# Reading an antibody interface on a MoaD/ThiS family protein

A histidine sits on a strand among phenylalanines, bordered by loops and a glycine-rich tail. This site belongs to a MoaD/ThiS family protein from Chloroflexota, and the binder is an antibody Fv.

Target, possibly one domain of the protein: MRVTLFANFREHAGVKSFDLDLPACTTVQQAVEAIIQRYPALRRHWLNEAGEIHAHVHIFVNGEEYLTLPEAERTLLQPQDSLDFFPPVAGGQL

Starting binder: VH: EVKLEESGGGLVQPGGSMKLSCVASRFSEILPIINWVRQSPEKGLEWVAQIKSKANNYATHYAESVKGRFTISRDDSKSSVYLQMNNLRAEDTGIYYCTGILYDNWGQGTLVTVSA VL: DIVMTQAAPSVPVTPGESVSISCRSSKSLSRSKSYDLLYWFLQRPGQSPQLLIYRASIRASGVPDRFSGSGSGTAFTLRISRVEAEDVGVYYCMQLLRKPYTFGAGTKLELK

This is the structural model for those sequences.
């Protein structure tokens, strides 16, 4: 699957995008955990102390935010899927 | 910093056509998915269309009110998204904004007036 | 379509006062982990919309802490403490749960 990191997540990981080869039946939550094993600097930005995805992190599966999908963080991923990570949203224009 | 800029609005007769452009600085870095949202006094803010990134085969979605008449497209080499509007009606009159997938960055808008 | 309703078309306020703006949705906007896909925008006169609050209660970066969002399910509130002159404009709620994404009709904040 194709993973793309946006904004300061690129700086924290040192990479803009990469391919992630995960087993069948991998969920969004499990993909997040697998990416953090590969890029540990992302942990404090993506997960709280309980291991839950931070409320201000946006994750898109094939361009749809995971919270809009029926299974949310338990959504099963396919090898051809895209997974995009966006940091906290900036306020209005100046 | 991302800056979105719409252009191509103006006066057009009912039944006419118009093409809007949205140009983004640093488009490929921050806002891979772009929406058009329009605003009129009668209907307020109304989501119009979305185009996804190359990774999603540029998939498109439309509000029912514009489906079949409007076509959203993009040219990543020009950091641009377009809205082709055909068979325009008076109710299409409004300010058209482009905005990113998180709705945290909006252009300044371009005015479309559909009037005889 | 999910209908977003802002019952008050305008709210008069004196600078320094606190106000609340209400928004209701025709369907629950709640998702797992108790997130609500409800966004608040301010449109100042002559400007494009500006994101204030996302996921019902999270302030966008750079938004003053006198703005706060609350509520869940179908009922949401934007609270503005110690209103300033620059807070004048129209406040919109928006749902991002289902396409077509939909906005409330807006609530205009007016100085008294």
């Amino acid at each position: 699957m194709r993973v793309t990191l946006f904004a300061n997540f690129r700086e924290h990981a040192g990479v803009k995008s990469f391919d992630l080869d995960l087993p069948a039946c991998t969920t969004v939550q499990q993909a997040v955990e697998a990416i953090i094993q590969r890029y540990p600097a992302l942990r404090r930005h993506w997960l709280n102390e309980a291991g839950e995805i931070h409320a201000h992190v946006h994750i898109f599966v094939n361009g749809e935010e995971y919270l809009t999908l029926p299974e949310a963080e338990r959504t099963l991923l396919q090898p051809q899927d895209s997974l995009d990570f966006f940091p906290p949203v900036a306020g209005g224009q100046l | 910093e991302v800056k979105l800029e719409e252009s191509g609005g103006g006066l057009v007769q009912p039944g006419g056509s118009m093409k809007l452009s949205c140009v983004a600085s640093r488009f490929s870095e921050i806002l891979p998915i772009i929406n058009w949202v329009r605003q009129s006094p009668e209907k307020g803010l109304e989501w119009v269309a979305q185009i996804k990134s190359k990774a999603n085969n540029y998939a498109t979605h439309y509000a029912e009110s514009v489906k079949g008449r409007f076509t959203i497209s993009r040219d990543d080499s020009k950091s641009s998204v377009y809205l082709q509007m055909n068979n325009l009606r008076a109710e299409d009159t409004g300010i058209y904004y482009c905005t990113g997938i998180l709705y945290d960055n909006w252009g300044q808008g371009t005015l479309v007036t559909v009037s005889a | 379509d999910i209908v977003m309703t802002q019952a008050a078309p305008s709210v008069p306020v004196t600078p320094g006062e606190s106000v609340s703006i209400s928004c209701r949705s025709s369907k629950s906007l709640s998702r797992s982990k108790s997130y609500d896909l409800l966004y608040w925008f301010l449109q100042r006169p002559g400007q494009s919309p500006q994101l204030l609050i996302y996921r019902a209660s999270i302030r966008a970066s750079g938004v003053p802490d006198r703005f706060s969002g609350s509520g869940s399910g179908t009922a949401f509130t934007l609270r503005i403490s110690r209103v300033e002159a620059e807070d004048v404009g129209v406040y919109y709620c928006m749902q991002l749960l289902r396409k077509p994404y939909t906005f409330g009709a807006g609530t205009k904040l007016e100085l008294k």

All complexes here are modelled, so structures and outcomes are predictions, not measurements. H: and L: mark the binder's heavy and light chains, each numbered sequentially, and unprefixed residues are the target's. Each mutant is compared with the baseline, the best design so far.

## Mutant 1

Does H:D104->P/L:S32->T/L:K99->E push predicted affinity up or down?

Result: Far down, with no reliable pose. In the baseline, H:D104 in CDR-H3 touches V89, L:S32 in CDR-L1 hydrogen-bonds to E73, and L:K99 in CDR-L3 forms a salt bridge with E64. Reversing that lysine's charge plausibly brings repulsion, though the swaps cannot be separated.

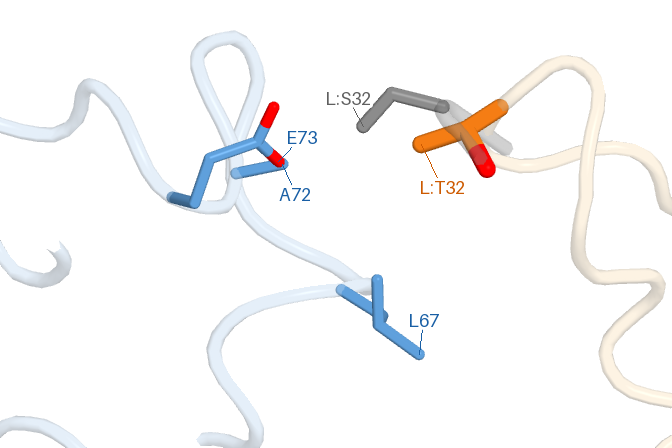
L:S32->T near L67, A72 and E73, with the mutant overlaid on the baseline pose, the old side chain gray, the new orange and the target blue. These views use one predicted model apiece and draw its polar contacts as dashes; the text follows the consensus of the predictions, so the two can differ.

## Mutant 2

Does H:K52->Y/H:L102->N lose or gain predicted affinity?

Result: It loses heavily, and the model cannot place the binder confidently. Tyrosine lacks the charge that pairs H:K52, in CDR-H2, with E64. Polar asparagine seems a poor substitute for H:L102, in CDR-H3, against H58, F60, F86 and V89.

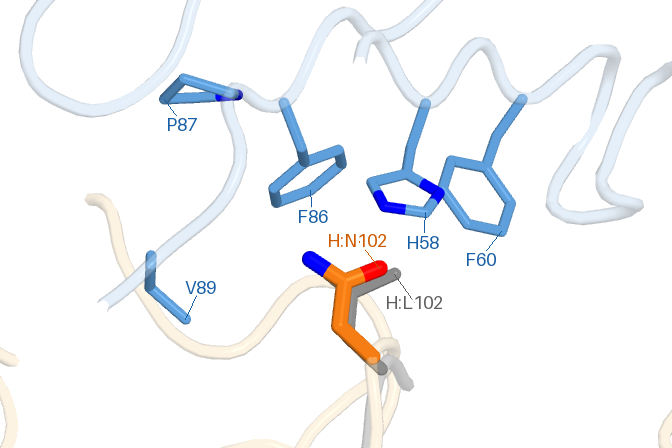
H:L102->N near H58, F60, F86 and V89.

## Mutant 3

Would you expect H:P32->I/H:N56->Q/L:R31->K to destabilise the complex?

Result: No, predicted stability stays about the same, and the baseline stands. H:I32 in CDR-H1 keeps F6 but loses F86, while H:Q56 in CDR-H2 preserves the hydrogen bond to S82. L:K31 still bonds to the L69 backbone, though no longer to L67 or P70.

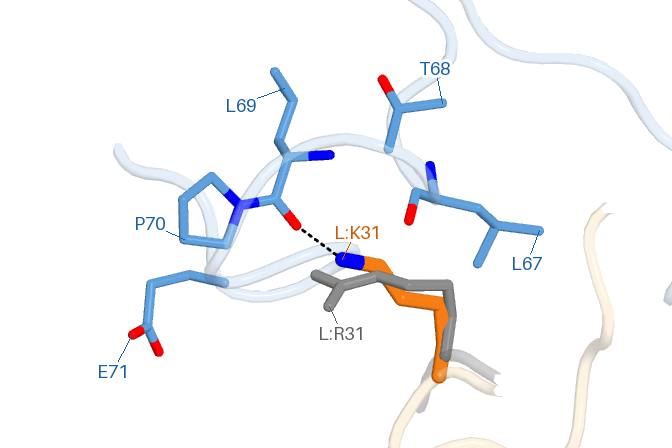
L:R31->K near L67, T68, L69 and P70.

## Mutant 4

Does predicted binding drop with H:L102->F/L:Y54->G?

Result: Yes, steeply, leaving no dependable pose. Glycine removes a framework ring that rests against H56, H58 and V89, and phenylalanine may crowd the leucine's place nearby.

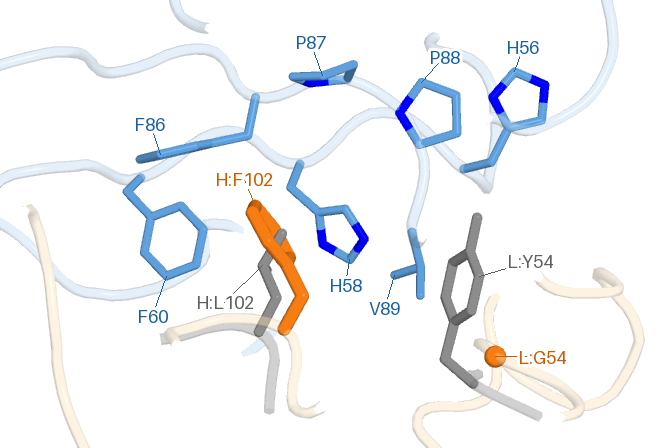
H:L102->F/L:Y54->G near H56, H58, F60, F86 and V89.

## Mutant 5

Which way does H:E29->D/H:D104->N/L:R31->N push predicted affinity?

Result: Up, making this the new baseline. In CDR-H1, H:E29 only grazes R10, whereas the shorter H:D29 forms salt bridges with R10 and K16. H:N104 keeps V89 and adds a hydrogen bond to the A90 backbone. These gains may outweigh the backbone bonds to L69 and P70 that L:N31 gives up.

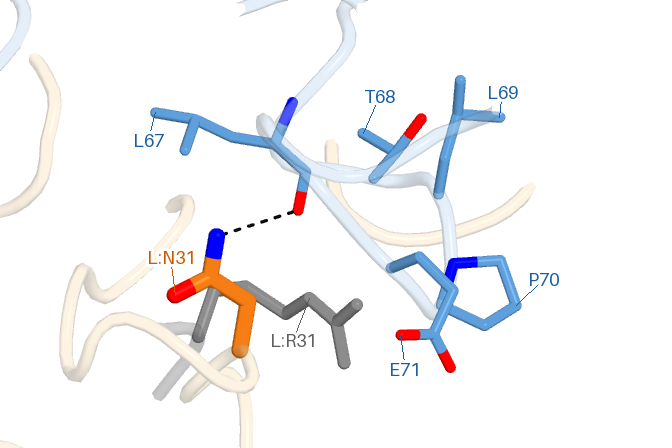
L:R31->N near L67, T68, L69 and P70.

## Mutant 6

Does L:S32->F/L:Y54->S lose or gain predicted affinity?

Result: It loses. L:F32 reaches R74, where serine only skims P70 and A72, but L:S54 has no consistent contact. Losing the tyrosine's cover over H58 and V89 is the likelier cost.

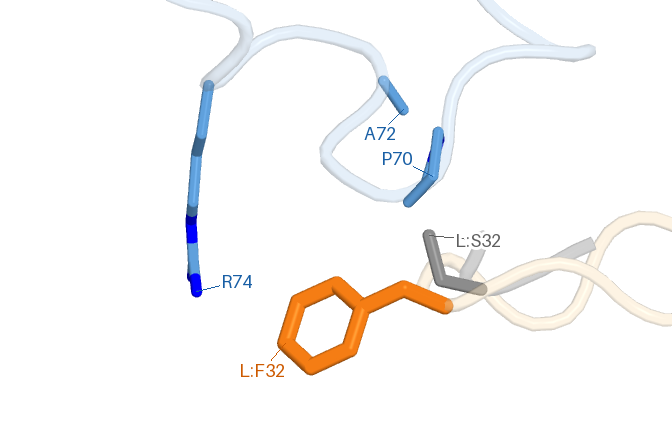
L:S32->F near P70, A72 and R74.

## Mutant 7

Would you expect H:P32->F/H:I101->V to destabilise the complex?

Result: No, it is likely stabilised, and both swaps join the baseline. H:P32 has by now lost steady contact, while H:F32 lies against F6, F60, D84 and F86. The smaller H:V101 in CDR-H3 keeps F60 and gives up F86, perhaps making room for the ring in this aromatic cluster.

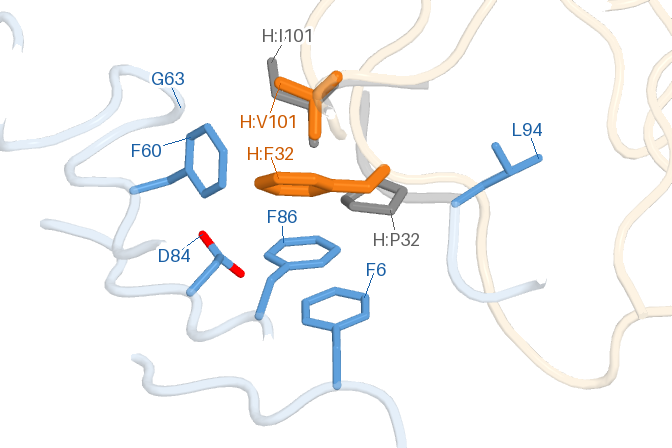
H:P32->F/H:I101->V near F6, F60, D84 and F86.

## Mutant 8

Does predicted binding drop with L:Y54->E/L:L97->I?

Result: Yes, it drops. L:E54 hydrogen-bonds to H58, which apparently cannot replace the ring's packing against H58 and V89. In CDR-L3, L:I97 merely brushes T68, as leucine does.

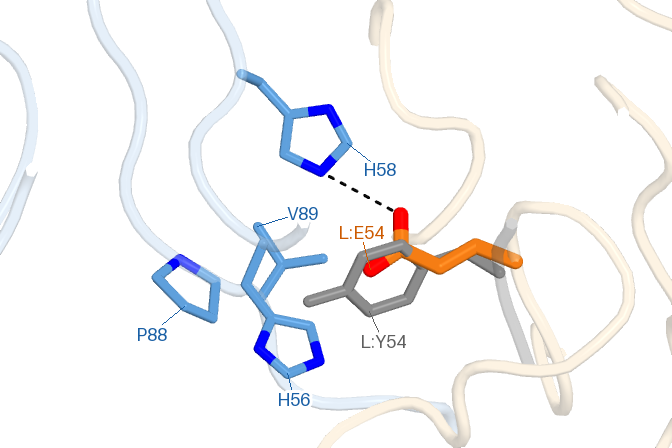
L:Y54->E near H56, H58 and V89.

## Mutant 9

Does H:D29->G/H:N104->F move predicted affinity up or down?

Result: Far down, without a trustworthy pose. Glycine cannot form the salt bridge with R10, and phenylalanine may be too bulky for the asparagine's spot beside V89 and A90.

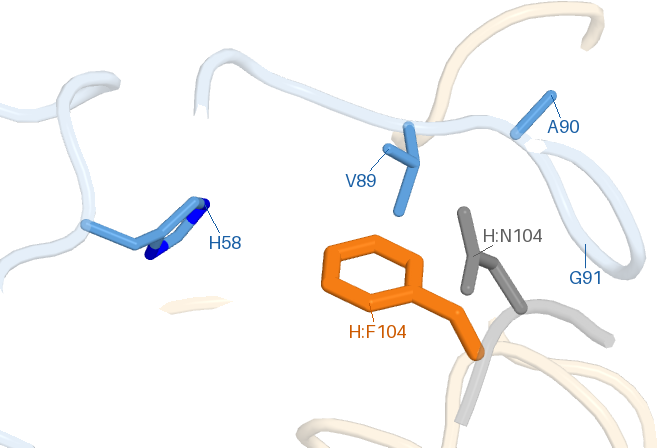
H:N104->F near H58, V89, A90 and G91.

## Mutant 10

Is H:K52->Y/H:L102->A predicted to lose or gain affinity?

Result: It loses a great deal. H:Y52 hydrogen-bonds to E64 but forfeits the salt bridge and the bond to the N62 backbone. H:A102 is too short to reach H58, F60 and F86. Either loss could be responsible.

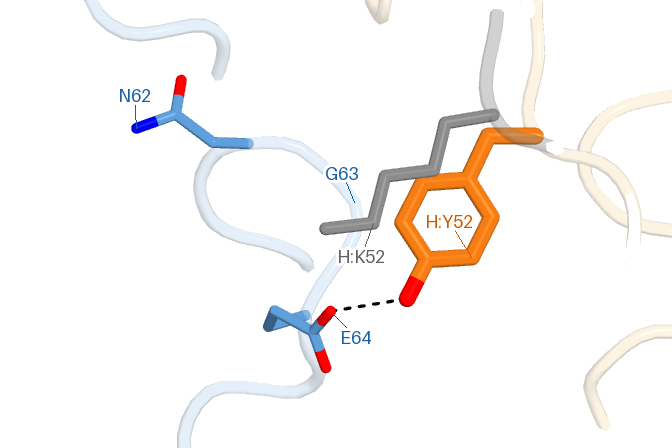
H:K52->Y near N62, G63 and E64.

## Mutant 11

Would you expect H:V101->D/L:Y39->F/L:A60->P to destabilise the complex?

Result: Yes, it is likely much less stable, and its pose is uncertain. Aspartate would put a charge against F60, and proline may distort CDR-L2 where L:A60 meets V89. L:Y39 in CDR-L1 has only a glancing contact with H58 to lose.

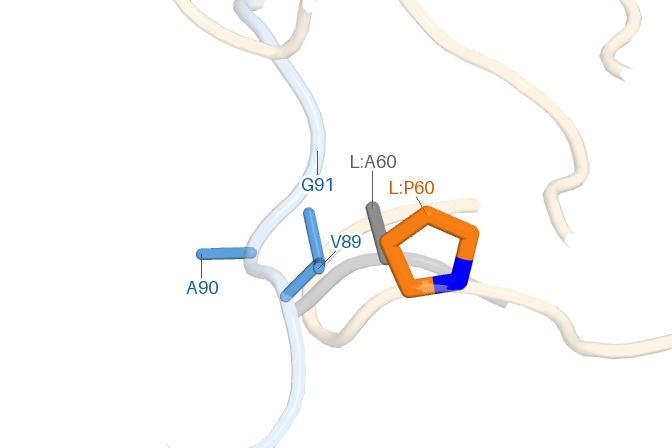
L:A60->P near V89, A90 and G91.

## Mutant 12

Does predicted binding fall with H:I30->L/H:V101->R/L:Y35->N?

Result: Yes, it falls. H:R101 touches F60 and F86 but brings charge into a nonpolar patch, and H:L102 loses F86. In CDR-L1, L:N35 keeps L67 and loses A55. Neither H:I30 nor H:L30, in CDR-H1, steadily contacts the target.

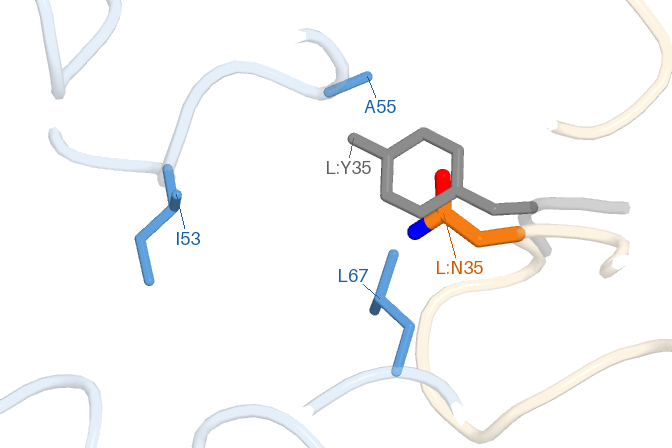
L:Y35->N near I53, A55 and L67.

## Mutant 13

Which way does H:D29->R/L:A60->P/L:K99->G push predicted affinity?

Result: Far down. L:P60 still touches V89, but the salt bridges from H:D29 to R10 and from L:K99 to E64 both vanish, which probably explains much of the fall.

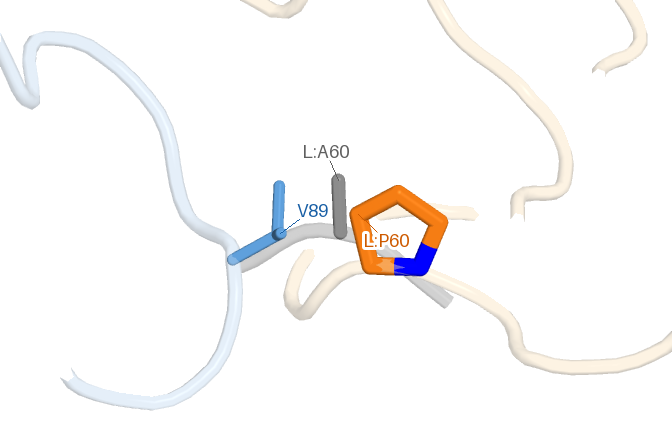
L:A60->P beside V89.

## Mutant 14

Does L:N31->I/L:R55->Y lose or gain predicted affinity?

Result: It loses heavily. L:R55 in CDR-L2 bonds to the A55 and V57 backbones and pairs with E65. Tyrosine hydrogen-bonds to H58 and E65 instead, without the charge. L:I31 cannot keep asparagine's bond to the L67 backbone, so both swaps plausibly weaken polar anchoring.

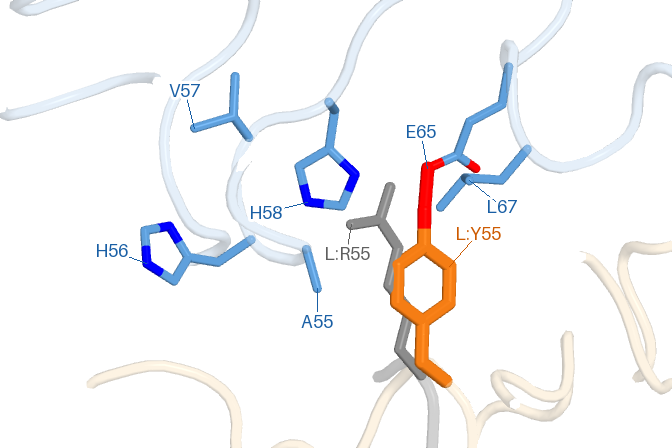
L:R55->Y near A55, V57, H58, E65 and L67.

## Mutant 15

Would you expect H:A55->E/L:A60->V/L:L97->F to destabilise the complex?

Result: No, it is likely stabilised and becomes the baseline. L:V60 covers A90 as well as V89, L:F97 settles against T68, and L:N31 gains backbone bonds to T68 and L69. H:E55 in CDR-H2 sits near the like-charged D84, so it may simply be carried along.

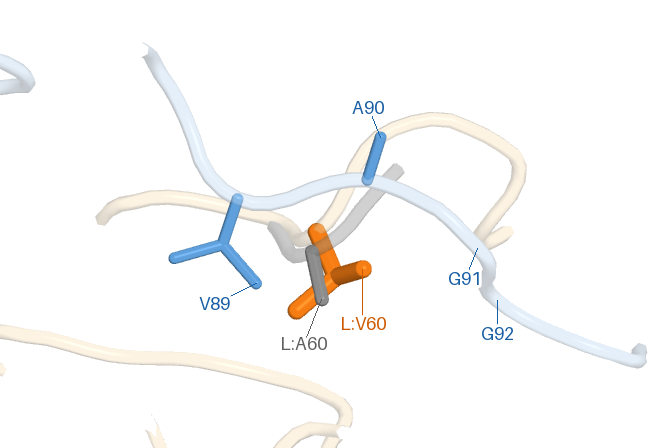
L:A60->V near V89, A90, G91 and G92.

## Mutant 16

Does predicted binding drop with H:I33->F/H:L102->V/L:S61->T?

Result: Yes, it drops. H:F33 in CDR-H1 adds F60 to its G63 contact, but the shorter H:V102 loses F60. In CDR-L2, L:T61 lacks serine's backbone-to-backbone bond with V89. These losses may outweigh the added ring.

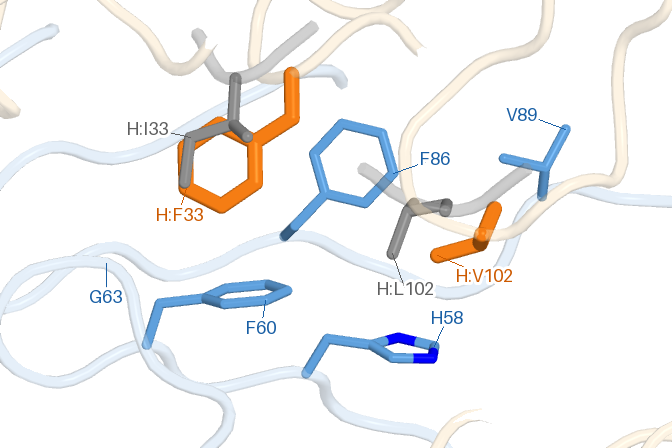
H:L102->V/H:I33->F near H58, F60, G63 and F86.

## Mutant 17

Does L:Y35->I/L:K99->R push predicted affinity up or down?

Result: Neither, it seems, so the baseline stays. L:R99 preserves the salt bridge with E64, suggesting that either positive side chain serves. L:I35 keeps L67 and loses A55 at little apparent cost.

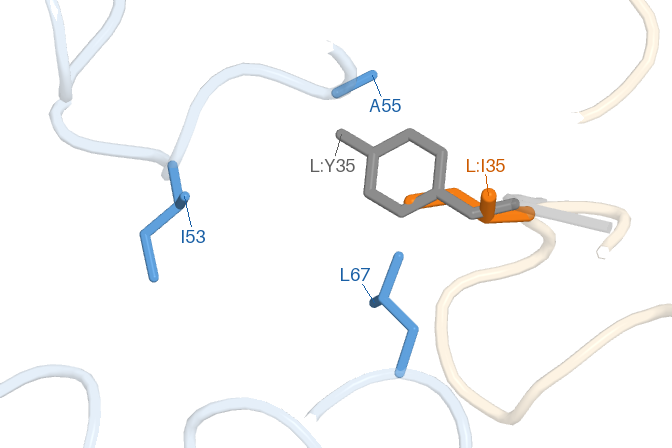
L:Y35->I near I53, A55 and L67.

## Mutant 18

Does H:I34->V/H:N104->G/L:L37->M lose or gain predicted affinity?

Result: Neither, and the baseline is kept. H:G104 loses the A90 bond, which therefore looks dispensable, while L:M37 in CDR-L1 adds E65 to its L67 contact. H:V34 in CDR-H1, like the isoleucine, makes no steady target contact.

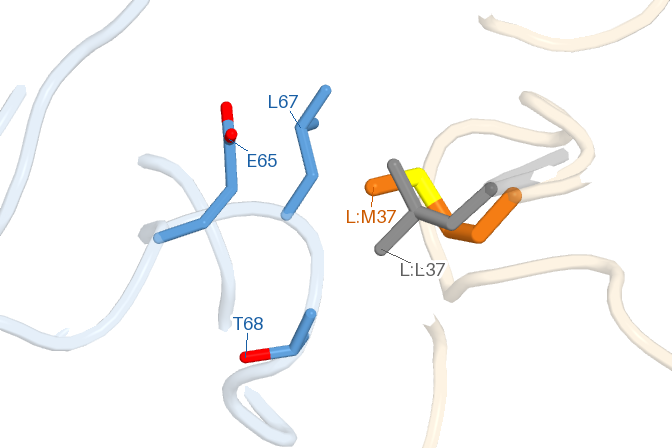
L:L37->M near E65, L67 and T68.

## The resulting design

The best design is mutant 15, which includes the swaps from mutants 5 and 7. It has a confidently modelled interface and is predicted to bind far better than the start.

Final binder: VH: EVKLEESGGGLVQPGGSMKLSCVASRFSDILFIINWVRQSPEKGLEWVAQIKSKENNYATHYAESVKGRFTISRDDSKSSVYLQMNNLRAEDTGIYYCTGVLYNNWGQGTLVTVSA VL: DIVMTQAAPSVPVTPGESVSISCRSSKSLSNSKSYDLLYWFLQRPGQSPQLLIYRASIRVSGVPDRFSGSGSGTAFTLRISRVEAEDVGVYYCMQLFRKPYTFGAGTKLELK

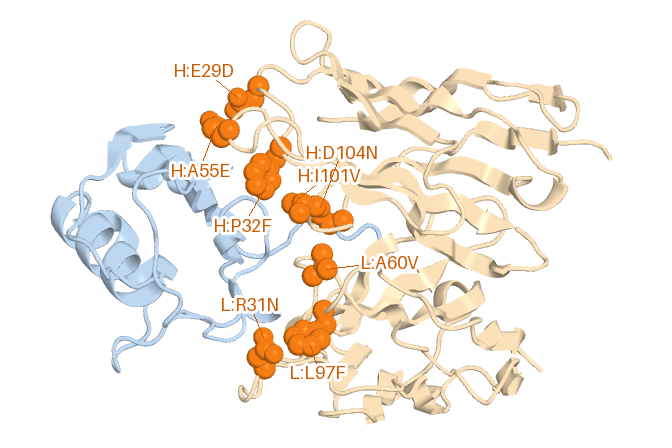
The whole final complex, with the target pale blue, the binder pale orange and side chains that differ from the start as orange spheres.

## What does this target want?

Every mutant combines swaps, so preferences at single positions are inferences. Over F6, F60, F86 and H58, the predictions favor fitted nonpolar side chains: phenylalanine at H:32, valine at H:101 and leucine at H:102. Around V89 and A90 they favor tyrosine at L:54, valine at L:60 and serine at L:61, with phenylalanine at L:97 against T68.

Around this core they favor complementary charges: aspartate at H:29 for R10, lysine at H:52 and lysine or arginine at L:99 for E64, and arginine at L:55 for E65. A hydrogen-bond donor at L:31 suits the backbone from L67 to L69.

The predictions argue against breaking those salt bridges, charging H:101, replacing H:L102 or L:Y54, putting proline at L:60, and putting proline or a bulky ring at H:104.